# Mutating a two-helix minibinder against prefoldin subunit 1

The binder covered a long, mostly helical surface of prefoldin subunit 1 from leotiomyceta, formed by stretches near the two ends of the target chain. This surface mixed hydrophobic side chains with polar and charged ones.

Target sequence: MAIPNAALQKLLEEVETQAVISQQKITQTQAELNAKRRDARLNHLTSNELKSLSKDTNVYEGVGKMFVAVPVSTLNKRLESESNTLNKEIAEWEKKLHYQETTFKNSRQHIEKILQTGSRP

Starting binder, 71 residues: SNMSLEELILMLRSLIFELIALLRQLIREVNENAGDEEKVRKIFKKYAKKAKKIFDKIAEVREEIRRKMSQ

Here is the predicted structure of the unmutated complex.
């Protein structure tokens, strides 16, 4: 059985398109997750440092060119909110990767079917 | 394994380019043997086996990336 050269070129284009889409989505996810995990790690370290202080203790935080006194209780609430937001965003990126896996699986099945068809007597 | 997420993404990229190169080689061999149906069938069979190996490696790397992103 003969497969037209145009069909083989279309198959190559499909693989090239999947490569670009996959790399783009994973690169976006890597950048986002690295930044979010860095922030989560700093959040955790800051929370641990604050555990030794009373809730009414003030710490100074840089805001632009100034330092502002912030109660530990306010910082703890902000750190908890930031952690929740980070976890939500990480979960959304994981959903995007799952969708990409399904798309890759379908593309793989298509390519393998063409190769199997070409190998049949 | 102990590969970082960045290393896994580079490995995935390399495997996908390997697949592209394999398909280009397939097209080339098919064109070189146009008219010989039995030889063309054997070429497709050879490349289907090679493509399956690359696809299996890609699936393993994608699963490892997924695990690291869900930590």
């Amino acid at each position: 059985m003969a497969i037209p050269n145009a069909a083989l070129q279309k198959l190559l284009e499909e693989v090239e398109t999947q490569a670009v889409i996959s790399q783009q989505k994973i690169t976006q996810t890597q950048a986002e997750l690295n930044a979010k995990r860095r922030d989560a790690r700093l959040n955790h370290l800051t929370s641990n440092e604050l555990k030794s202080l009373s809730k009414d203790t003030n710490v100074y935080e840089g805001v632009g060119k100034m330092f502002v006194a912030v109660p530990v209780s306010t910082l703890n609430k902000r750190l908890e909110s930031e952690s929740n937001t980070l976890n939500k965003e990480i979960a959304e990126w994981e959903k995007k990767l799952h969708y990409q896996e399904t798309t890759f699986k379908n593309s793989r099945q298509h390519i393998e079917k063409i190769l199997q068809t070409g190998s049949r007597p | 394994s102990n590969m970082s997420l960045e290393e896994l993404i580079l490995m995935l990229r390399s495997l996908i380019f390997e697949l592209i190169a394999l398909l280009r080689q397939l097209i080339r061999e098919v064109n070189e043997n146009a008219g010989d149906e039995e030889k063309v069938r054997k070429i497709f069979k050879k490349y289907a086996k090679k493509a399956k190996k690359i696809f299996d490696k890609i699936a393993e790397v994608r699963e490892e990336i997924r695990r690291k992103m869900s930590q």

Every structure and outcome here was computed, with no affinity measurement behind it. Each design added one mutation to the reference, meaning the best binder so far, and was compared with it. A mutation was carried forward only if it produced a new reference.

## Design 1: E6D

E6D was predicted to be harmless. In the binder's first helix, E6 had only grazed target Q30, and the shorter aspartate found no lasting partner. The pose shifted and nearby contacts were exchanged without net benefit, so the starting binder remained the reference.

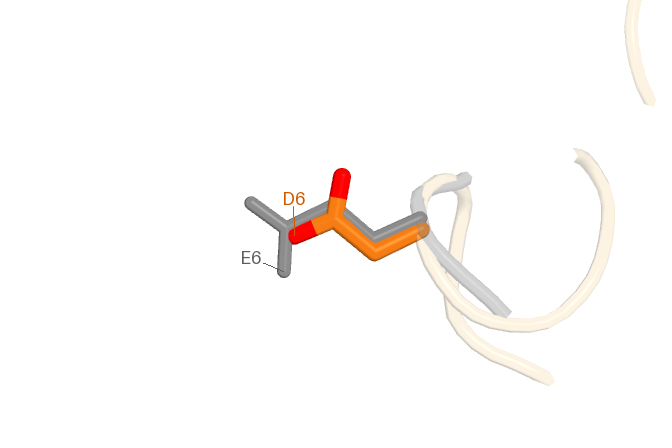
E6D with the old binder laid onto the new pose, in the close-up colours of gray for the old side chain, orange for the new and blue for target residues, none of which is near enough to appear here. Dashes in these pictures mark polar contacts in a single prediction; some don't hold up in repeat predictions, and the text doesn't count them.

## Design 2: Y47D

Y47D, in the second helix, left the ranking about level. Tyrosine and aspartate both merely brushed target L115, which suggested that the ring had contributed little to the interface.

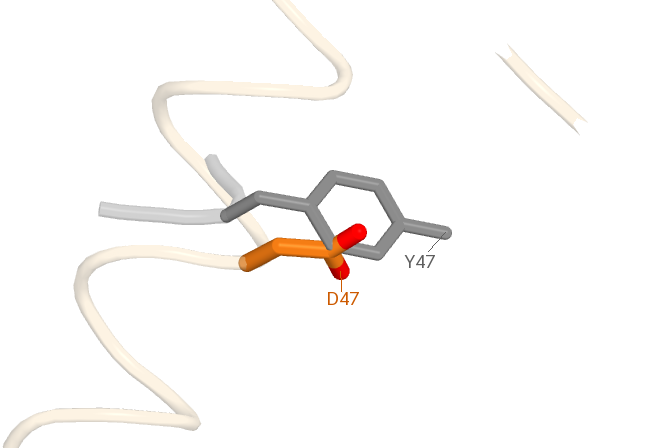
Close-up of Y47D, with no target residue near enough to draw.

## Design 3: I16V

The first-helix mutation I16V was also predicted to be harmless. Isoleucine had rested against target A19, whereas the smaller valine met target V20 and Q23 in a shifted pose. Gains and losses along the helix apparently balanced out, and the reference stayed.

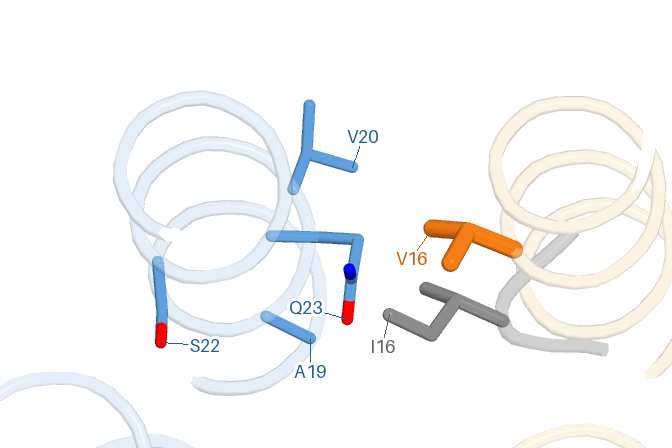
I16V beside target A19, V20, S22 and Q23.

## Design 4: R62I

With R62I, the design ranked lower. This second-helix arginine had hydrogen-bonded to target S22 and lain against target F104. Isoleucine touched target E101 instead, and its short, nonpolar side chain probably could not replace arginine's reach or hydrogen bonding.

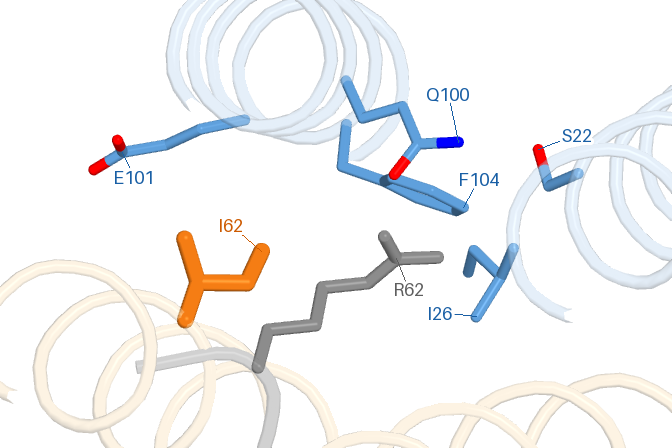
R62I among target S22, I26, Q100, E101 and F104.

## Design 5: F55E

F55E made no appreciable difference to the ranking. In the second helix, F55 had contacted target F104, R108, I111 and E112, with a backbone hydrogen bond to R108. Glutamate touched only R108 but formed a salt bridge with it, while binder D56 lost its own. The new charge pair may have offset the lost packing.

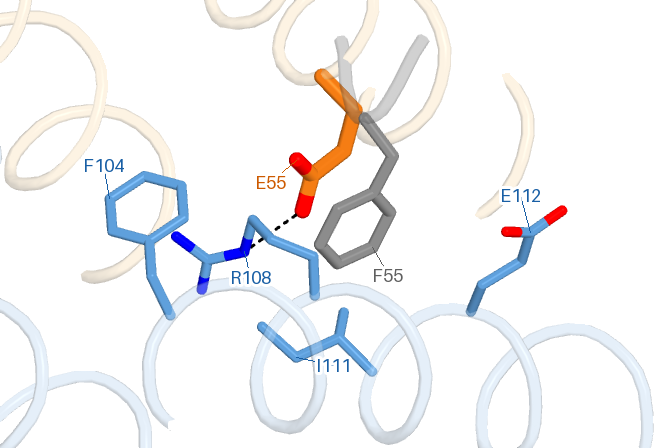
F55E with target F104, R108, I111 and E112.

## Design 6: E63K

E63K ranked higher and became the reference. The second-helix glutamate had sat close to target E101, placing two negative charges together. Lysine made no steady contact itself, but binder R62 gained a salt bridge to E101 and a hydrogen bond to the backbone of target Q100. The benefit probably came from relieving repulsion and letting that arginine engage more fully.

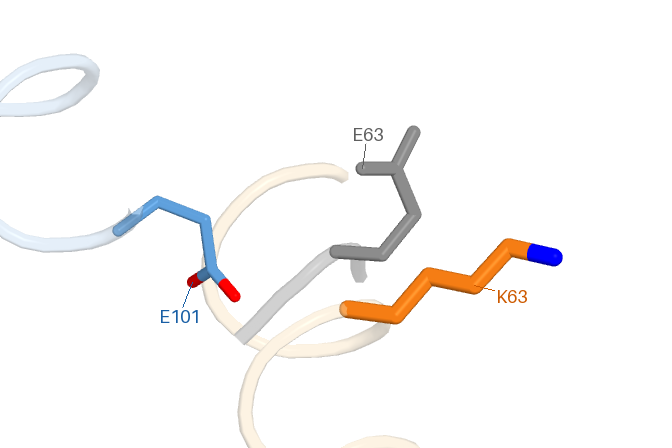
E63K near target E101.

## Design 7: R62L

R62L was predicted to be very harmful. Arginine now linked target S22, Q100 and E101 through polar bonds while lying against F104. Leucine only skimmed target I26, E101 and F104. As with isoleucine, a hydrophobic side chain seemed a poor substitute at a site offering hydrogen bonds and a negative charge.

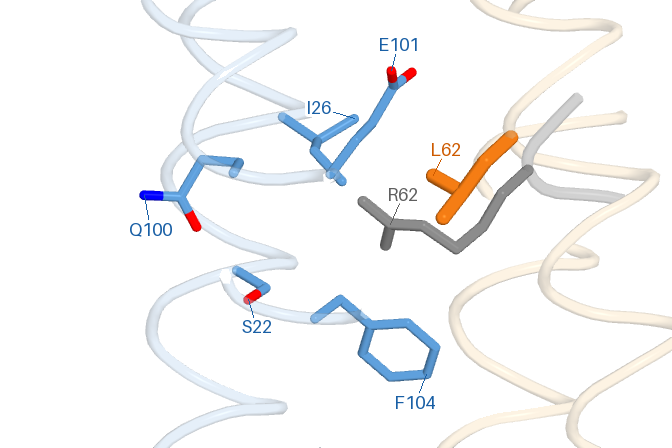
R62L among target S22, I26, Q100, E101 and F104.

## Design 8: A59L

The design carrying A59L ranked far lower. This second-helix alanine had lightly touched target F104 and R108, yet the larger leucine made no stable contact. Binder F55 and R62 lost their hydrogen bonds to target R108 and Q100, respectively, suggesting that the added bulk disturbed the helix's fit.

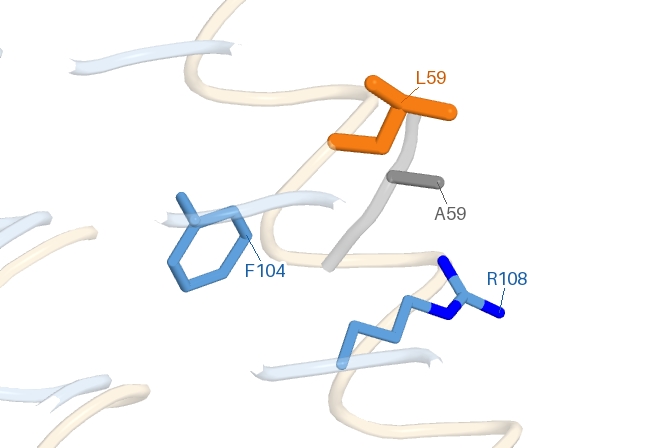
A59L beside target F104 and R108.

## Design 9: V40W

V40W, also in the second helix, was predicted to be strongly harmful. Valine had no regular target partner, and tryptophan made only glancing contact with target M1, I3 and G118. Far away, binder L5 and I9 lost target Q30 and I26. The ring may have unsettled the pose, though its local contacts did not explain so large a drop.

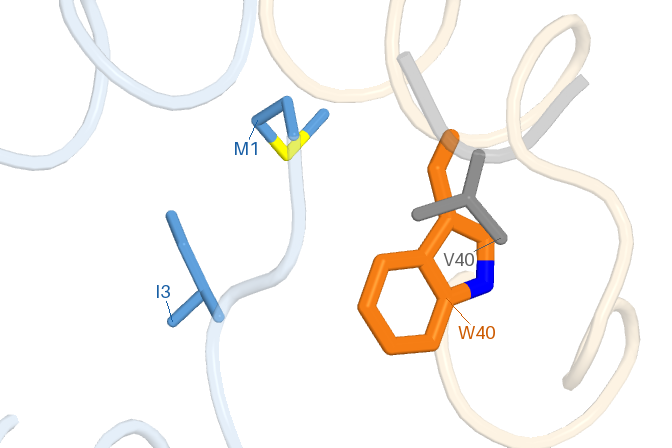
V40W near target M1 and I3.

## Design 10: L12Y

L12Y in the binder's first helix ranked lower. Leucine had been in faint contact with target I26, while tyrosine pressed against both S22 and I26. More contact did not make a better design here, and the contacts left the reason unclear.

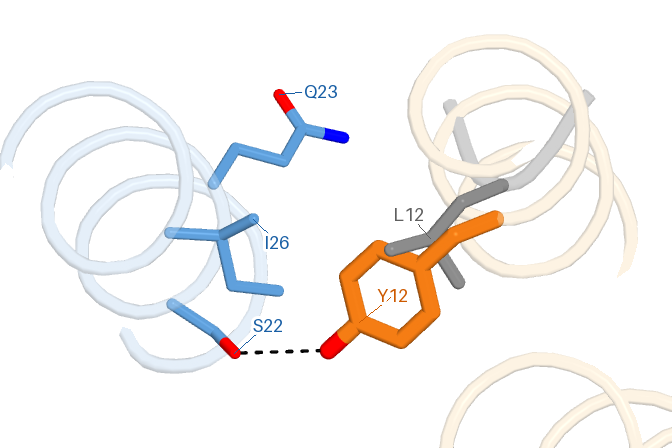
L12Y with target S22, Q23 and I26.

## Design 11: F55H

F55H ranked far lower, and the complex could not be modelled with confidence. Histidine is less hydrophobic than the phenylalanine that had covered target F104, R108, I111 and E112, and it lacks the negative charge that glutamate had offered R108. It may have supplied neither advantage, but the uncertain structure made this speculative.

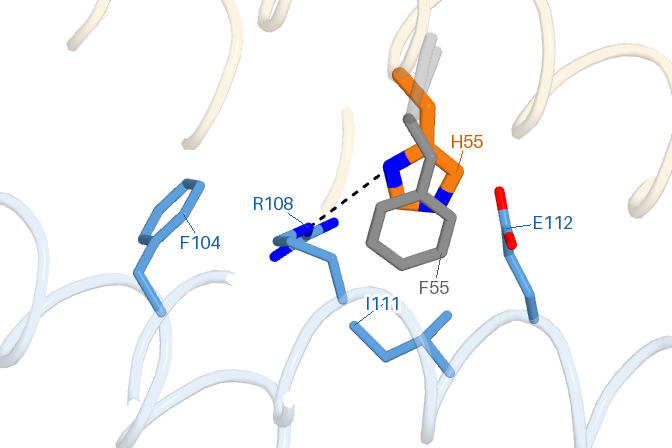
F55H with target F104, R108, I111 and E112.

## Design 12: R24K

The prediction for R24K was that it was harmless. Lysine kept the first-helix arginine's contact with target L12 but lost its salt bridge to target E16. That exposed charge pair therefore appeared dispensable, and the reference was unchanged.

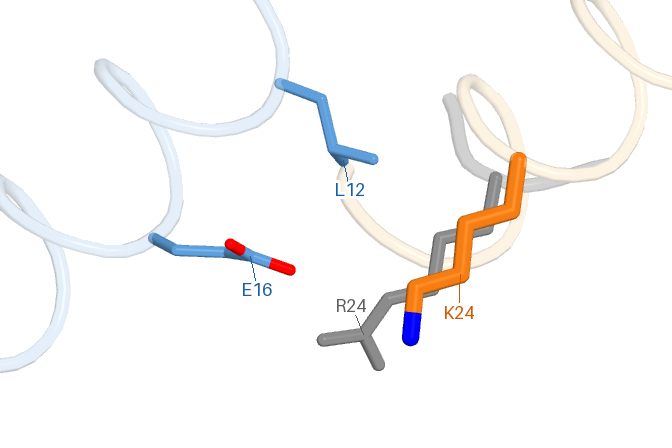
R24K beside target L12 and E16.

## Design 13: I16V

I16V, this time on the binder carrying E63K, ranked far lower. Valine again traded target A19 for V20 and Q23, but now binder L5, I9 and F44 lost target Q30, I26 and I3, respectively. Since the same mutation had been neutral in design 3, its effect seemed to depend on how the rest of the binder settled.

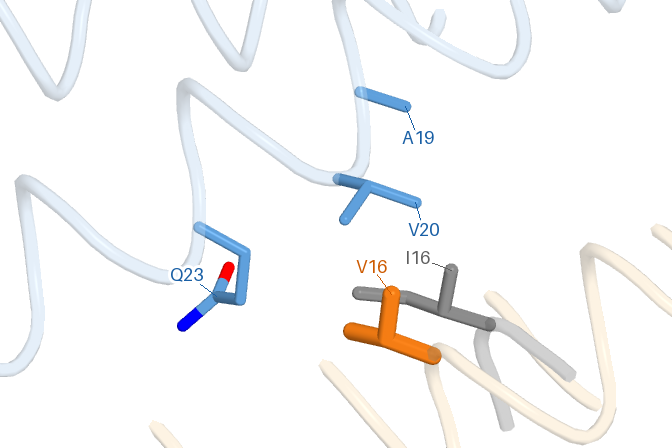
I16V beside target A19, V20 and Q23.

## Design 14: D56A

D56A was predicted to do considerable harm. Alanine removed the second helix's salt bridge to target R108 and made no contact in its place. The pose shifted, and binder L5 and I9 left target Q30 and I26. F55E had tolerated losing this bridge while supplying another, so an acidic partner for R108 may have been what mattered.

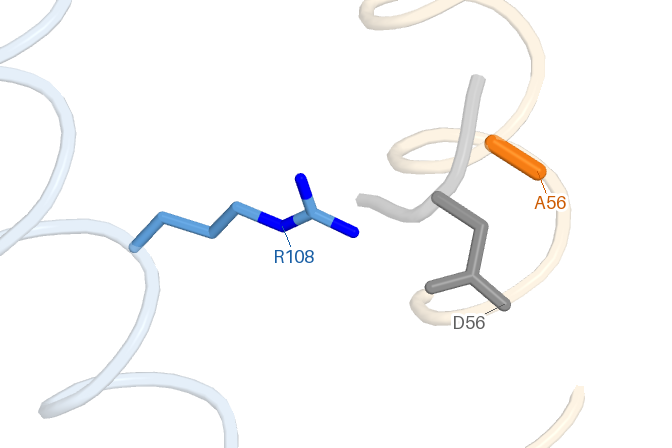
D56A near target R108.

## Design 15: L5F

L5F was predicted to be helpful, and L5F/E63K became the reference. Near the start of the first helix, leucine had contacted target Q30. Phenylalanine kept that contact and also reached target I26, plausibly securing this end of the helix with a broader hydrophobic face.

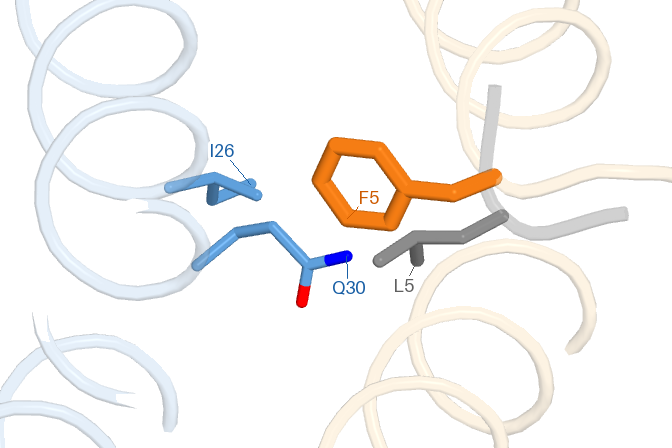
L5F with target I26 and Q30.

## Design 16: F5W

With F5W, the design ranked far lower. Tryptophan left target I26 and Q30 for A31, while binder I9 lost target I26 and binder R62 lost its hydrogen bond to target S22. The double ring was probably too large to sit where phenylalanine had.

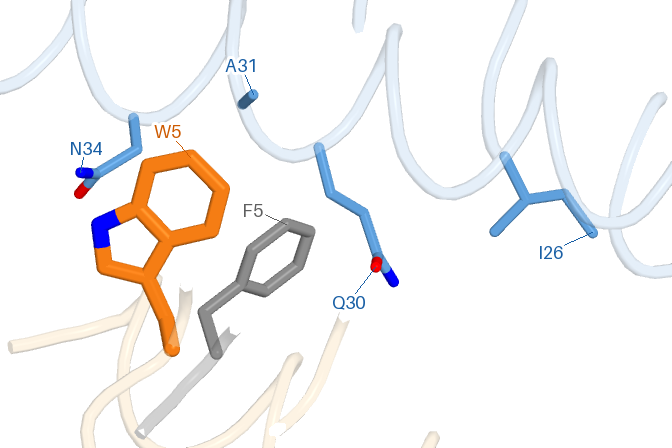
F5W among target I26, Q30, A31 and N34.

## Design 17: I16W

I16W ranked higher and was carried forward. Where isoleucine had reached only target A19, tryptophan contacted V15, Q18, A19 and F104, spanning both target helices. Binder L23 also gained target L115. The large ring appeared to fill space that isoleucine and valine had left open.

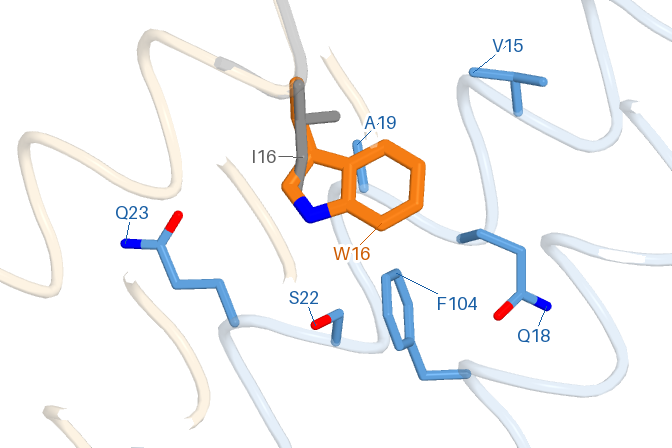
I16W among target V15, Q18, A19, S22, Q23 and F104.

## The final design

The best binder overall was L5F/I16W/E63K. It ranked far higher than the starting binder, and its interface was predicted with confidence.

Final sequence: SNMSFEELILMLRSLWFELIALLRQLIREVNENAGDEEKVRKIFKKYAKKAKKIFDKIAEVRKEIRRKMSQ

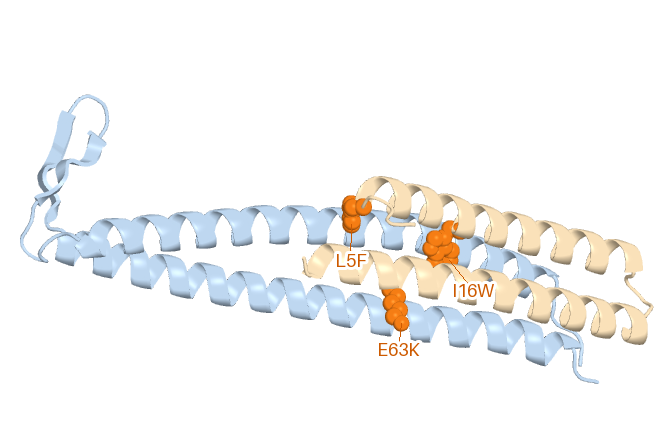
The whole final complex, with the target in pale blue, the binder in pale orange and the mutated side chains as orange spheres.

## What the predictions favored against this target

Along the binder's first helix, the predictions favored aromatic rings sized to their sites: phenylalanine at position 5 against target I26 and Q30, and tryptophan at 16 between target V15, A19 and F104. Binder L19, L23, I27 and F44 continued the hydrophobic surface across target L8, L12, V15 and L115, although they were never varied.

Along the second helix, the predictions favored complementary charge. Binder position 62 did best with arginine, which reached target S22, Q100 and E101, and position 63 did better with lysine than with an acid beside E101. Target R108 appeared to need an acidic partner, supplied by binder D56. Binder position 55 accepted either phenylalanine for packing or glutamate for charge pairing.

The binder changes to avoid were aliphatic residues at 62, histidine at 55, alanine at 56 and, at least alongside E63K, valine at 16. Extra bulk was also disfavored as tryptophan at 5 or 40, tyrosine at 12 and leucine at 59. A larger side chain was predicted to help only where it added packing while keeping the contact already there, and even that was no guarantee.